Shaping an antibody interface against a DUF3842 family protein

The starting design is an antibody Fv that sits across helices and a neighbouring strand of its target, a DUF3842 family protein from Sporolactobacillus. Every structure and every effect on binding here comes from computation rather than experiment.

Target sequence: MKIAVMDGQGAGLGQTLIKKMRQNLPGDWIIIALGTNTCGTSKMVRSGATIGMSGEKAFCAFCRREAIDCIIAPIGILQPGSIHGEITESMTHAFTQLSCKKYILPVHHPKLLIPCTADIPIKQFIDDIITDLKKVCS

Starting design: VH: EVQLVESGGGLVQPGGSLRLSCAASGFSISNYILTWVRQAPGKGLEWIGYILTSGDDTYYASWAKSRSTISRDTSKNTVYLQMGSLRAEDMAVYYCARSSRRGPAAFDAWGQGTTVTVSS VL: AIRMTQSPSSFSASTGDRVTITCQASESIDDDLSWYQQKPGKAPKLLIYYASKLESGVPSRFSGSGSGTDFTLTISSLQPEDFATYYCAQDDIDPDDEIVFGGGTKVEIK

Antibody residues are marked VH or VL, and unmarked residues belong to the target. Numbering runs sequentially along each chain.

At the start, CDR-H2 reaches from the helix bearing S42 and R46 to the strand at I51 and G52. VH I33 rests on V45, while VH Y50, VH P104 and the CDR-L3 backbone gather around R46. VL D31 and VL D32 form salt bridges with K19, and VH R101 lies against R22. Each mutant is built on the current lead, the best design so far, and compared with it.

If VL P95K were made, would binding to the target suffer?

Prediction: No, binding would improve. The CDR-L3 proline rests against K43, whereas the lysine finds no lasting partner. Next door, however, VL D94 gains a hydrogen bond to Q15, so removing the rigid proline may let the loop settle more favorably. This mutant becomes the current lead.

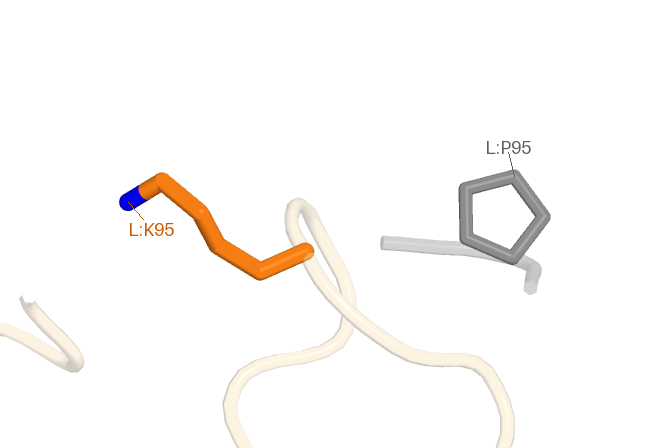
VL P95K, with the old binder laid onto the new pose, the old side chain gray and the new one orange; target residues, blue in close-ups, are too distant to be drawn here. Only one of the repeated predictions is pictured each time, with dashes for its possible hydrogen bonds; a bond that most other predictions lack is treated as absent in the text.

Suppose VH L52I, VH S54D, VL I93L and VL I99V were introduced. What would happen to binding?

Prediction: It would probably weaken sharply. In the current lead, VH L52 touches S42 and R46, VH S54 touches V45 and G52, and VL I93 touches Q15 and R46; VL I99 has no stable contact. The mutant cannot be placed reliably on the target, so contacts cannot show which swap is responsible.

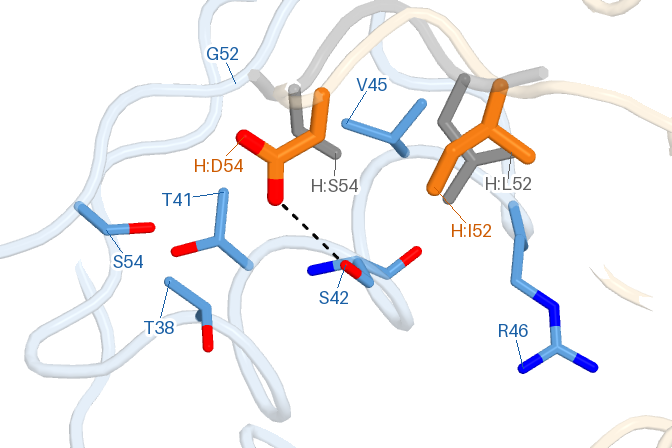
VH S54D and VH L52I near target S42, V45, R46 and G52.

Would a mutant with VH T53Y, VH R101Y, VH R102E and VL Y50D be a stronger or a weaker candidate?

Prediction: Much weaker, it seems. No dependable bound arrangement emerges. The swaps replace the threonine that hydrogen-bonds to the T50 backbone, the arginine against R22, its unengaged neighbour, and the tyrosine covering K19 and Q23. Added bulk beside the strand or the large shift in charge could be to blame, but the effects cannot be separated.

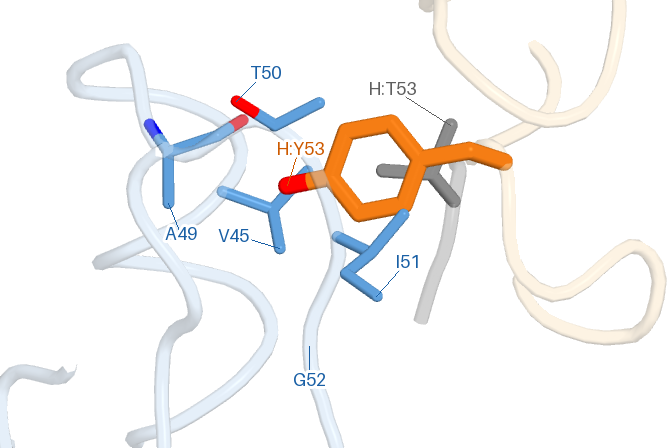
VH T53Y laid onto the earlier design's pose, beside target T50, I51 and G52.

Does VH R101H push affinity up or down?

Prediction: Up, by a wide margin. The CDR-H3 arginine holds its positive charge close to that of R22. Histidine, compact and mostly neutral, keeps the R22 contact and also settles against G48 and T50 in the target's loop. Less repulsion and a closer fit probably outweigh the loss of the hydrogen bond from VH Y50 to R46. The swap is carried forward.

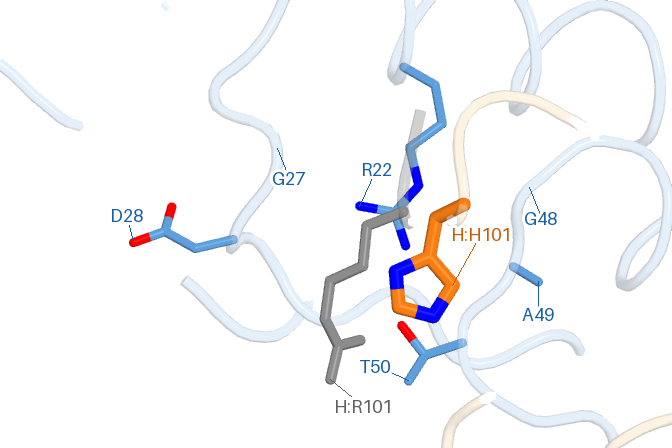
VH R101H with target R22, G48 and T50.

Does binding get worse or better with VH P104W?

Prediction: Much worse, most likely. Both proline and tryptophan lie against R46, but the surroundings shift. VH Y59 loses the hydrogen bond it makes to R46 in the current lead, while VH Y50 regains its own and VL I93 meets Q15. The large ring may crowd this area, or CDR-H3 may need proline to hold its shape.

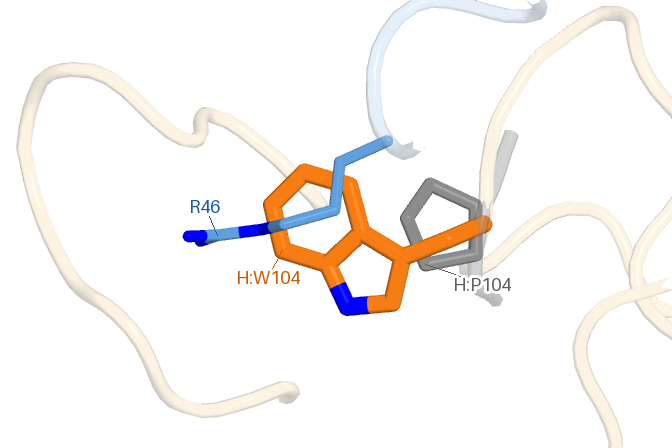
VH P104W beside target R46.

If VH N31Y, VH T53N, VH H101R and VH R102Y were made, would binding suffer?

Prediction: Yes, it would. VH R101 brings positive charge back beside R22 and gives up G48. VH N53 keeps the bond to the T50 backbone but lets go of I51 and G52, VH Y102 trades a hydrogen bond to the R22 backbone for packing, and VH I33 leaves V45. New contacts from VH Y31 to I51 and from VH S54 to the G52 backbone apparently fail to compensate. The restored arginine is a reasonable suspect, given the effect of VH R101H alone.

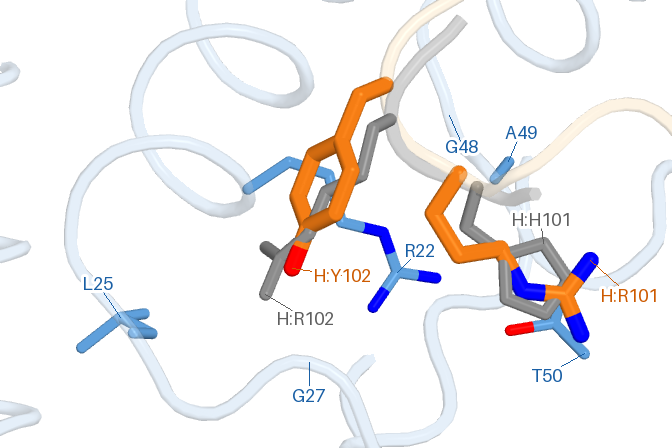
VH H101R and VH R102Y near target R22, G48 and T50.

Suppose VH T53A, VH D57T, VL D32A and VL Y50N were introduced. How would binding respond?

Prediction: It would probably weaken. VH A53 retains I51 and the backbone pairing with G52, but has no hydroxyl to offer the T50 backbone. VH T57 loses the hydrogen bond to S42, VL A32 loses the salt bridge to K19, and VL N50 only grazes Q23. The polar losses may add up, though none is tested alone.

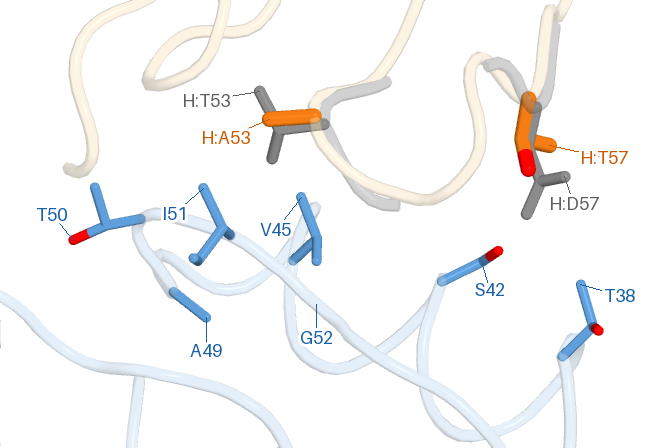
VH T53A and VH D57T with target S42, T50, I51 and G52.

Would the VL Y50V mutant be a stronger or a weaker candidate?

Prediction: Neither; it seems equivalent. The CDR-L2 tyrosine leans on Q23, which the shorter valine scarcely reaches. That packing appears to contribute little. With nothing gained, the current lead keeps its tyrosine.

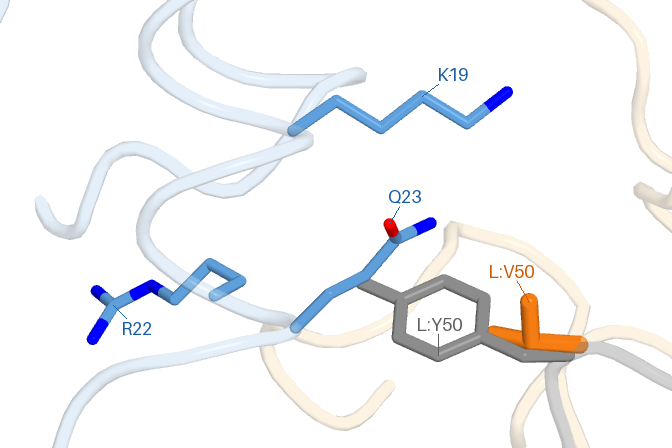
VL Y50V near target K19, R22 and Q23.

Which way does VH H101N move affinity?

Prediction: Down, steeply. Asparagine stays against R22 and hydrogen-bonds to it through its own backbone, but loses G48 and T50. The hydrogen bond to R46 passes from VH Y59 to VH Y50, while VL K53 meets Q23 and VL I93 meets Q15. Since asparagine is also neutral, avoiding positive charge seems insufficient; the fit of the histidine ring probably matters.

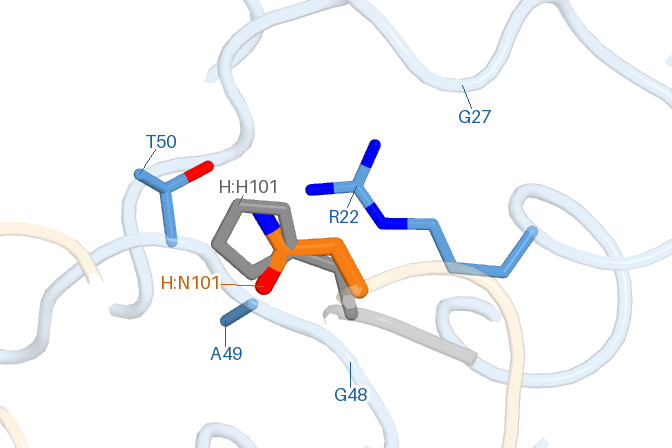
VH H101N with target R22, G48 and T50.

Is binding worse or better with VH N31Y alone?

Prediction: Most likely neither. This CDR-H1 asparagine touches T50, and tyrosine extends the contact to I51. Covering more surface brings no evident benefit here, so the asparagine stays.

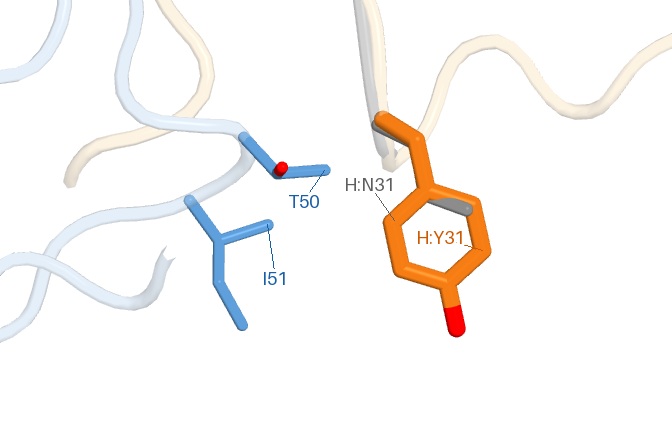
VH N31Y beside target T50 and I51.

If VH L52F, VH S54G, VL D31T and VL Y50D were made, would binding suffer?

Prediction: Yes, severely. The mutant has no trustworthy position on the target, so any explanation is tentative. Phenylalanine adds bulk where VH L52 meets S42 and R46, and glycine may loosen the loop at G52. The VL swaps remove the aspartate that bonds to K19 and Q23, along with the ring resting on Q23.

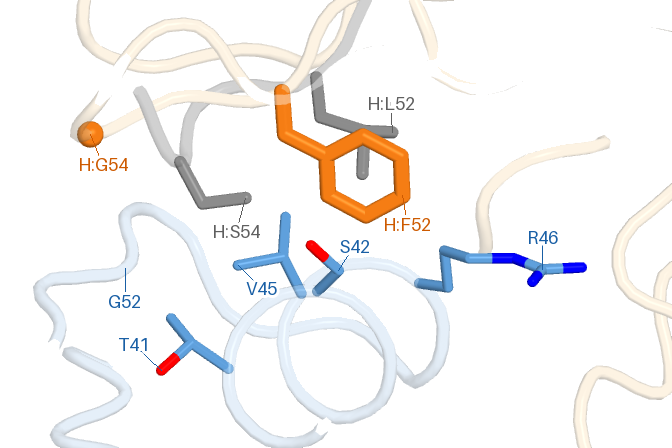
VH L52F and VH S54G near target S42, V45, R46 and G52.

Suppose VL I93L were introduced by itself. What would happen to binding?

Prediction: It would probably weaken. Isoleucine lies against K43 and R46, whereas leucine keeps only R46, and VH Y59 again loses its hydrogen bond to that arginine. The side chains are the same size and similarly nonpolar, which suggests that the position of the branch matters.

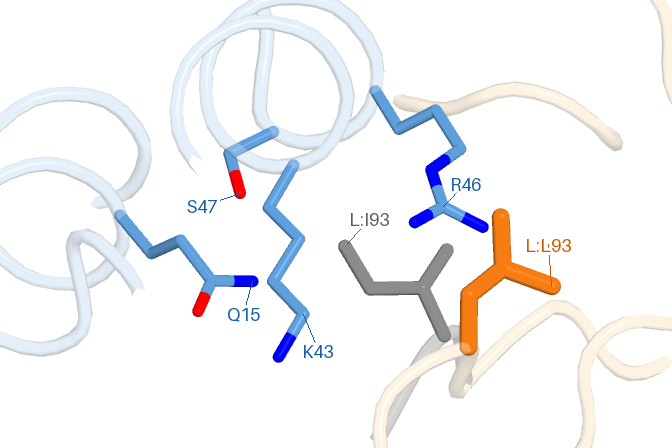
VL I93L with target Q15, K43, R46 and S47.

Would VH I33D make a stronger or a weaker candidate?

Prediction: Far weaker, it seems. The CDR-H1 isoleucine nestles against V45 and R46, and with aspartate no convincing complex forms. An acid near an arginine may look attractive, but this spot probably calls for nonpolar packing, and burying a charge beside valine would be costly.

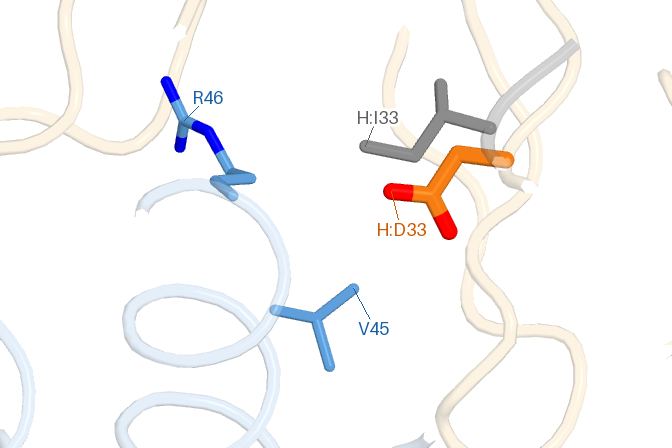
VH I33D beside target V45 and R46.

Taken together, do VH L52I, VH G55L, VH R102H and VL I93S push affinity up or down?

Prediction: Up. Where glycine has no lasting contact, VH L55 spans T41, S42, G52 and M53, bridging helix and strand. VH I52 keeps S42 and exchanges R46 for V45. VH T53 releases T50, I51 and G52, while VH S54 takes over packing on I51 and hydrogen bonding to the G52 backbone.

Elsewhere the contacts thin out. VH H102 loses the bond to the R22 backbone, and VL S93 merely brushes Q15, R46 and S47 where isoleucine lay against K43 and R46. The new leucine is a plausible source of the gain, but no mutant isolates its addition. All four swaps enter the current lead.

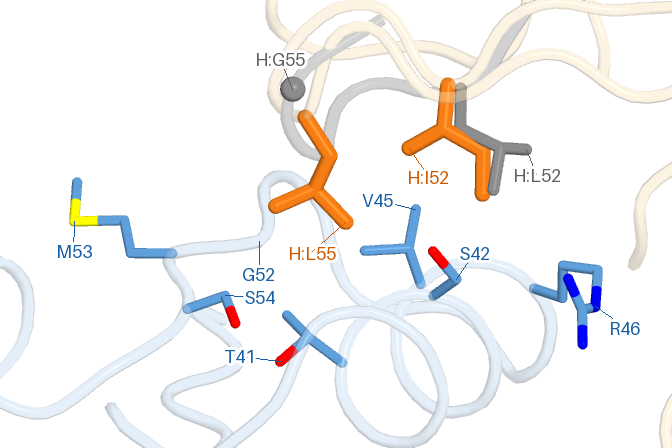
VH G55L and VH L52I with target T41, S42, V45, G52 and M53.

Does binding get worse or better with VH I52V, VH L55P, VH Y59N and VL D31L?

Prediction: Much worse, most likely. VH V52 keeps only V45, and VH P55 exchanges M53 for T38. VH N59 no longer hydrogen-bonds to R46, and VL L31 forfeits both the K19 salt bridge and the Q23 hydrogen bond. These losses together probably outweigh a new backbone pairing between VH S54 and G52.

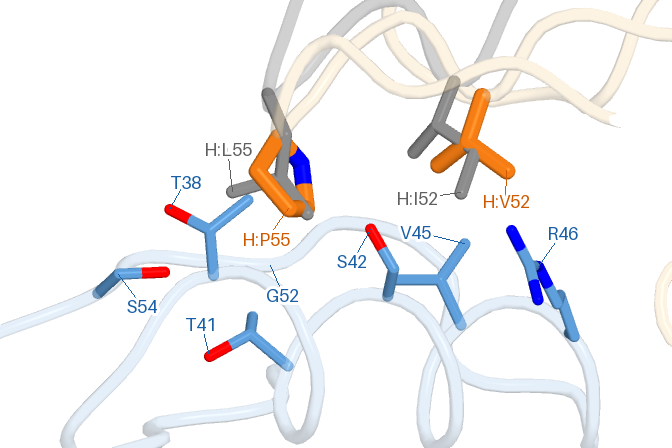
VH L55P and VH I52V near target T38, T41, S42, V45 and G52.

If VH L55I were made, would binding suffer?

Prediction: No, it would hold steady. Isoleucine still covers T41, S42 and G52, although it misses M53. That contact looks dispensable, and either branched nonpolar side chain seems to fit. The current lead keeps leucine.

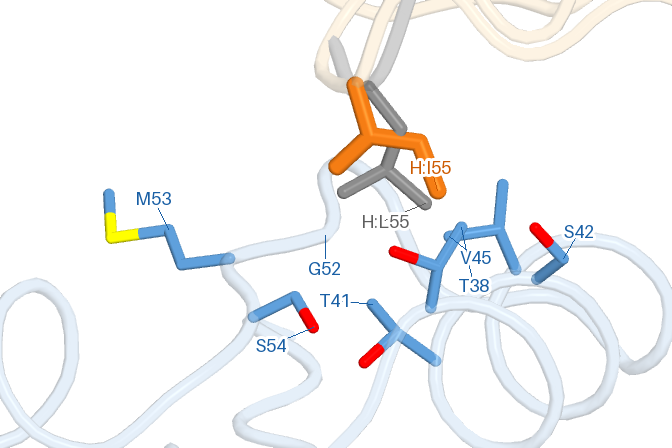
VH L55I with target T41, S42, G52 and M53.

Suppose VH S54L were introduced. What would become of binding?

Prediction: It would probably weaken greatly. The serine sits against I51 and hydrogen-bonds to the G52 backbone, while the leucine mutant cannot be positioned with any certainty. A larger side chain without a hydroxyl may be unable to sit so close to the strand.

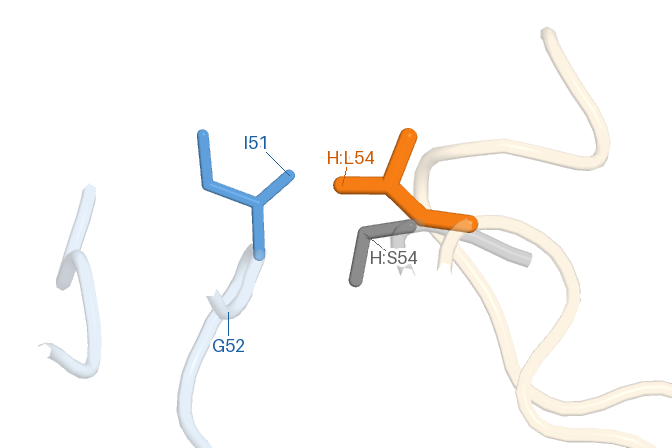
VH S54L beside target I51 and G52.

The best design overall carries VH L52I, VH G55L, VH R101H, VH R102H, VL I93S and VL P95K. It is predicted to bind far better than the starting design, and its interface is modelled with confidence.

Final design: VH: EVQLVESGGGLVQPGGSLRLSCAASGFSISNYILTWVRQAPGKGLEWIGYIITSLDDTYYASWAKSRSTISRDTSKNTVYLQMGSLRAEDMAVYYCARSSHHGPAAFDAWGQGTTVTVSS VL: AIRMTQSPSSFSASTGDRVTITCQASESIDDDLSWYQQKPGKAPKLLIYYASKLESGVPSRFSGSGSGTDFTLTISSLQPEDFATYYCAQDDSDKDDEIVFGGGTKVEIK

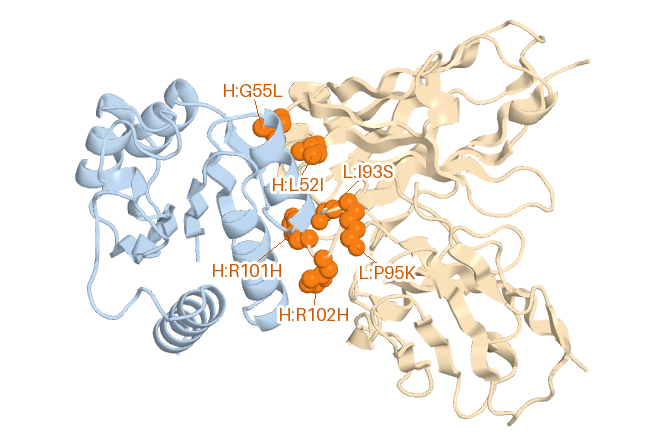
The whole final complex, with the target pale blue, the binder pale orange and the side chains that differ from the start as orange spheres.

Against this target, the predictions most clearly favor histidine at VH 101, fitted against R22, G48 and T50, over arginine or asparagine. Around V45 and R46 they favor nonpolar VH I33 and compact VH P104. The hydrogen bond from VH Y59 to R46 also looks worth preserving, since it disappears in several mutants with weaker predicted binding.

Along the strand, they favor a small polar serine at VH 54, with leucine or isoleucine at VH 55 reaching toward the helix. Aspartates at VL 31 and VL 32 facing K19, and at VH 57 facing S42, appear useful too, though that evidence comes from combined swaps. VH 31 tolerates tyrosine and VL 50 tolerates valine. The predictions argue against positive charge at VH 101, an acid at VH 33, bulk at VH 54 or VH 104, and leucine at VL 93.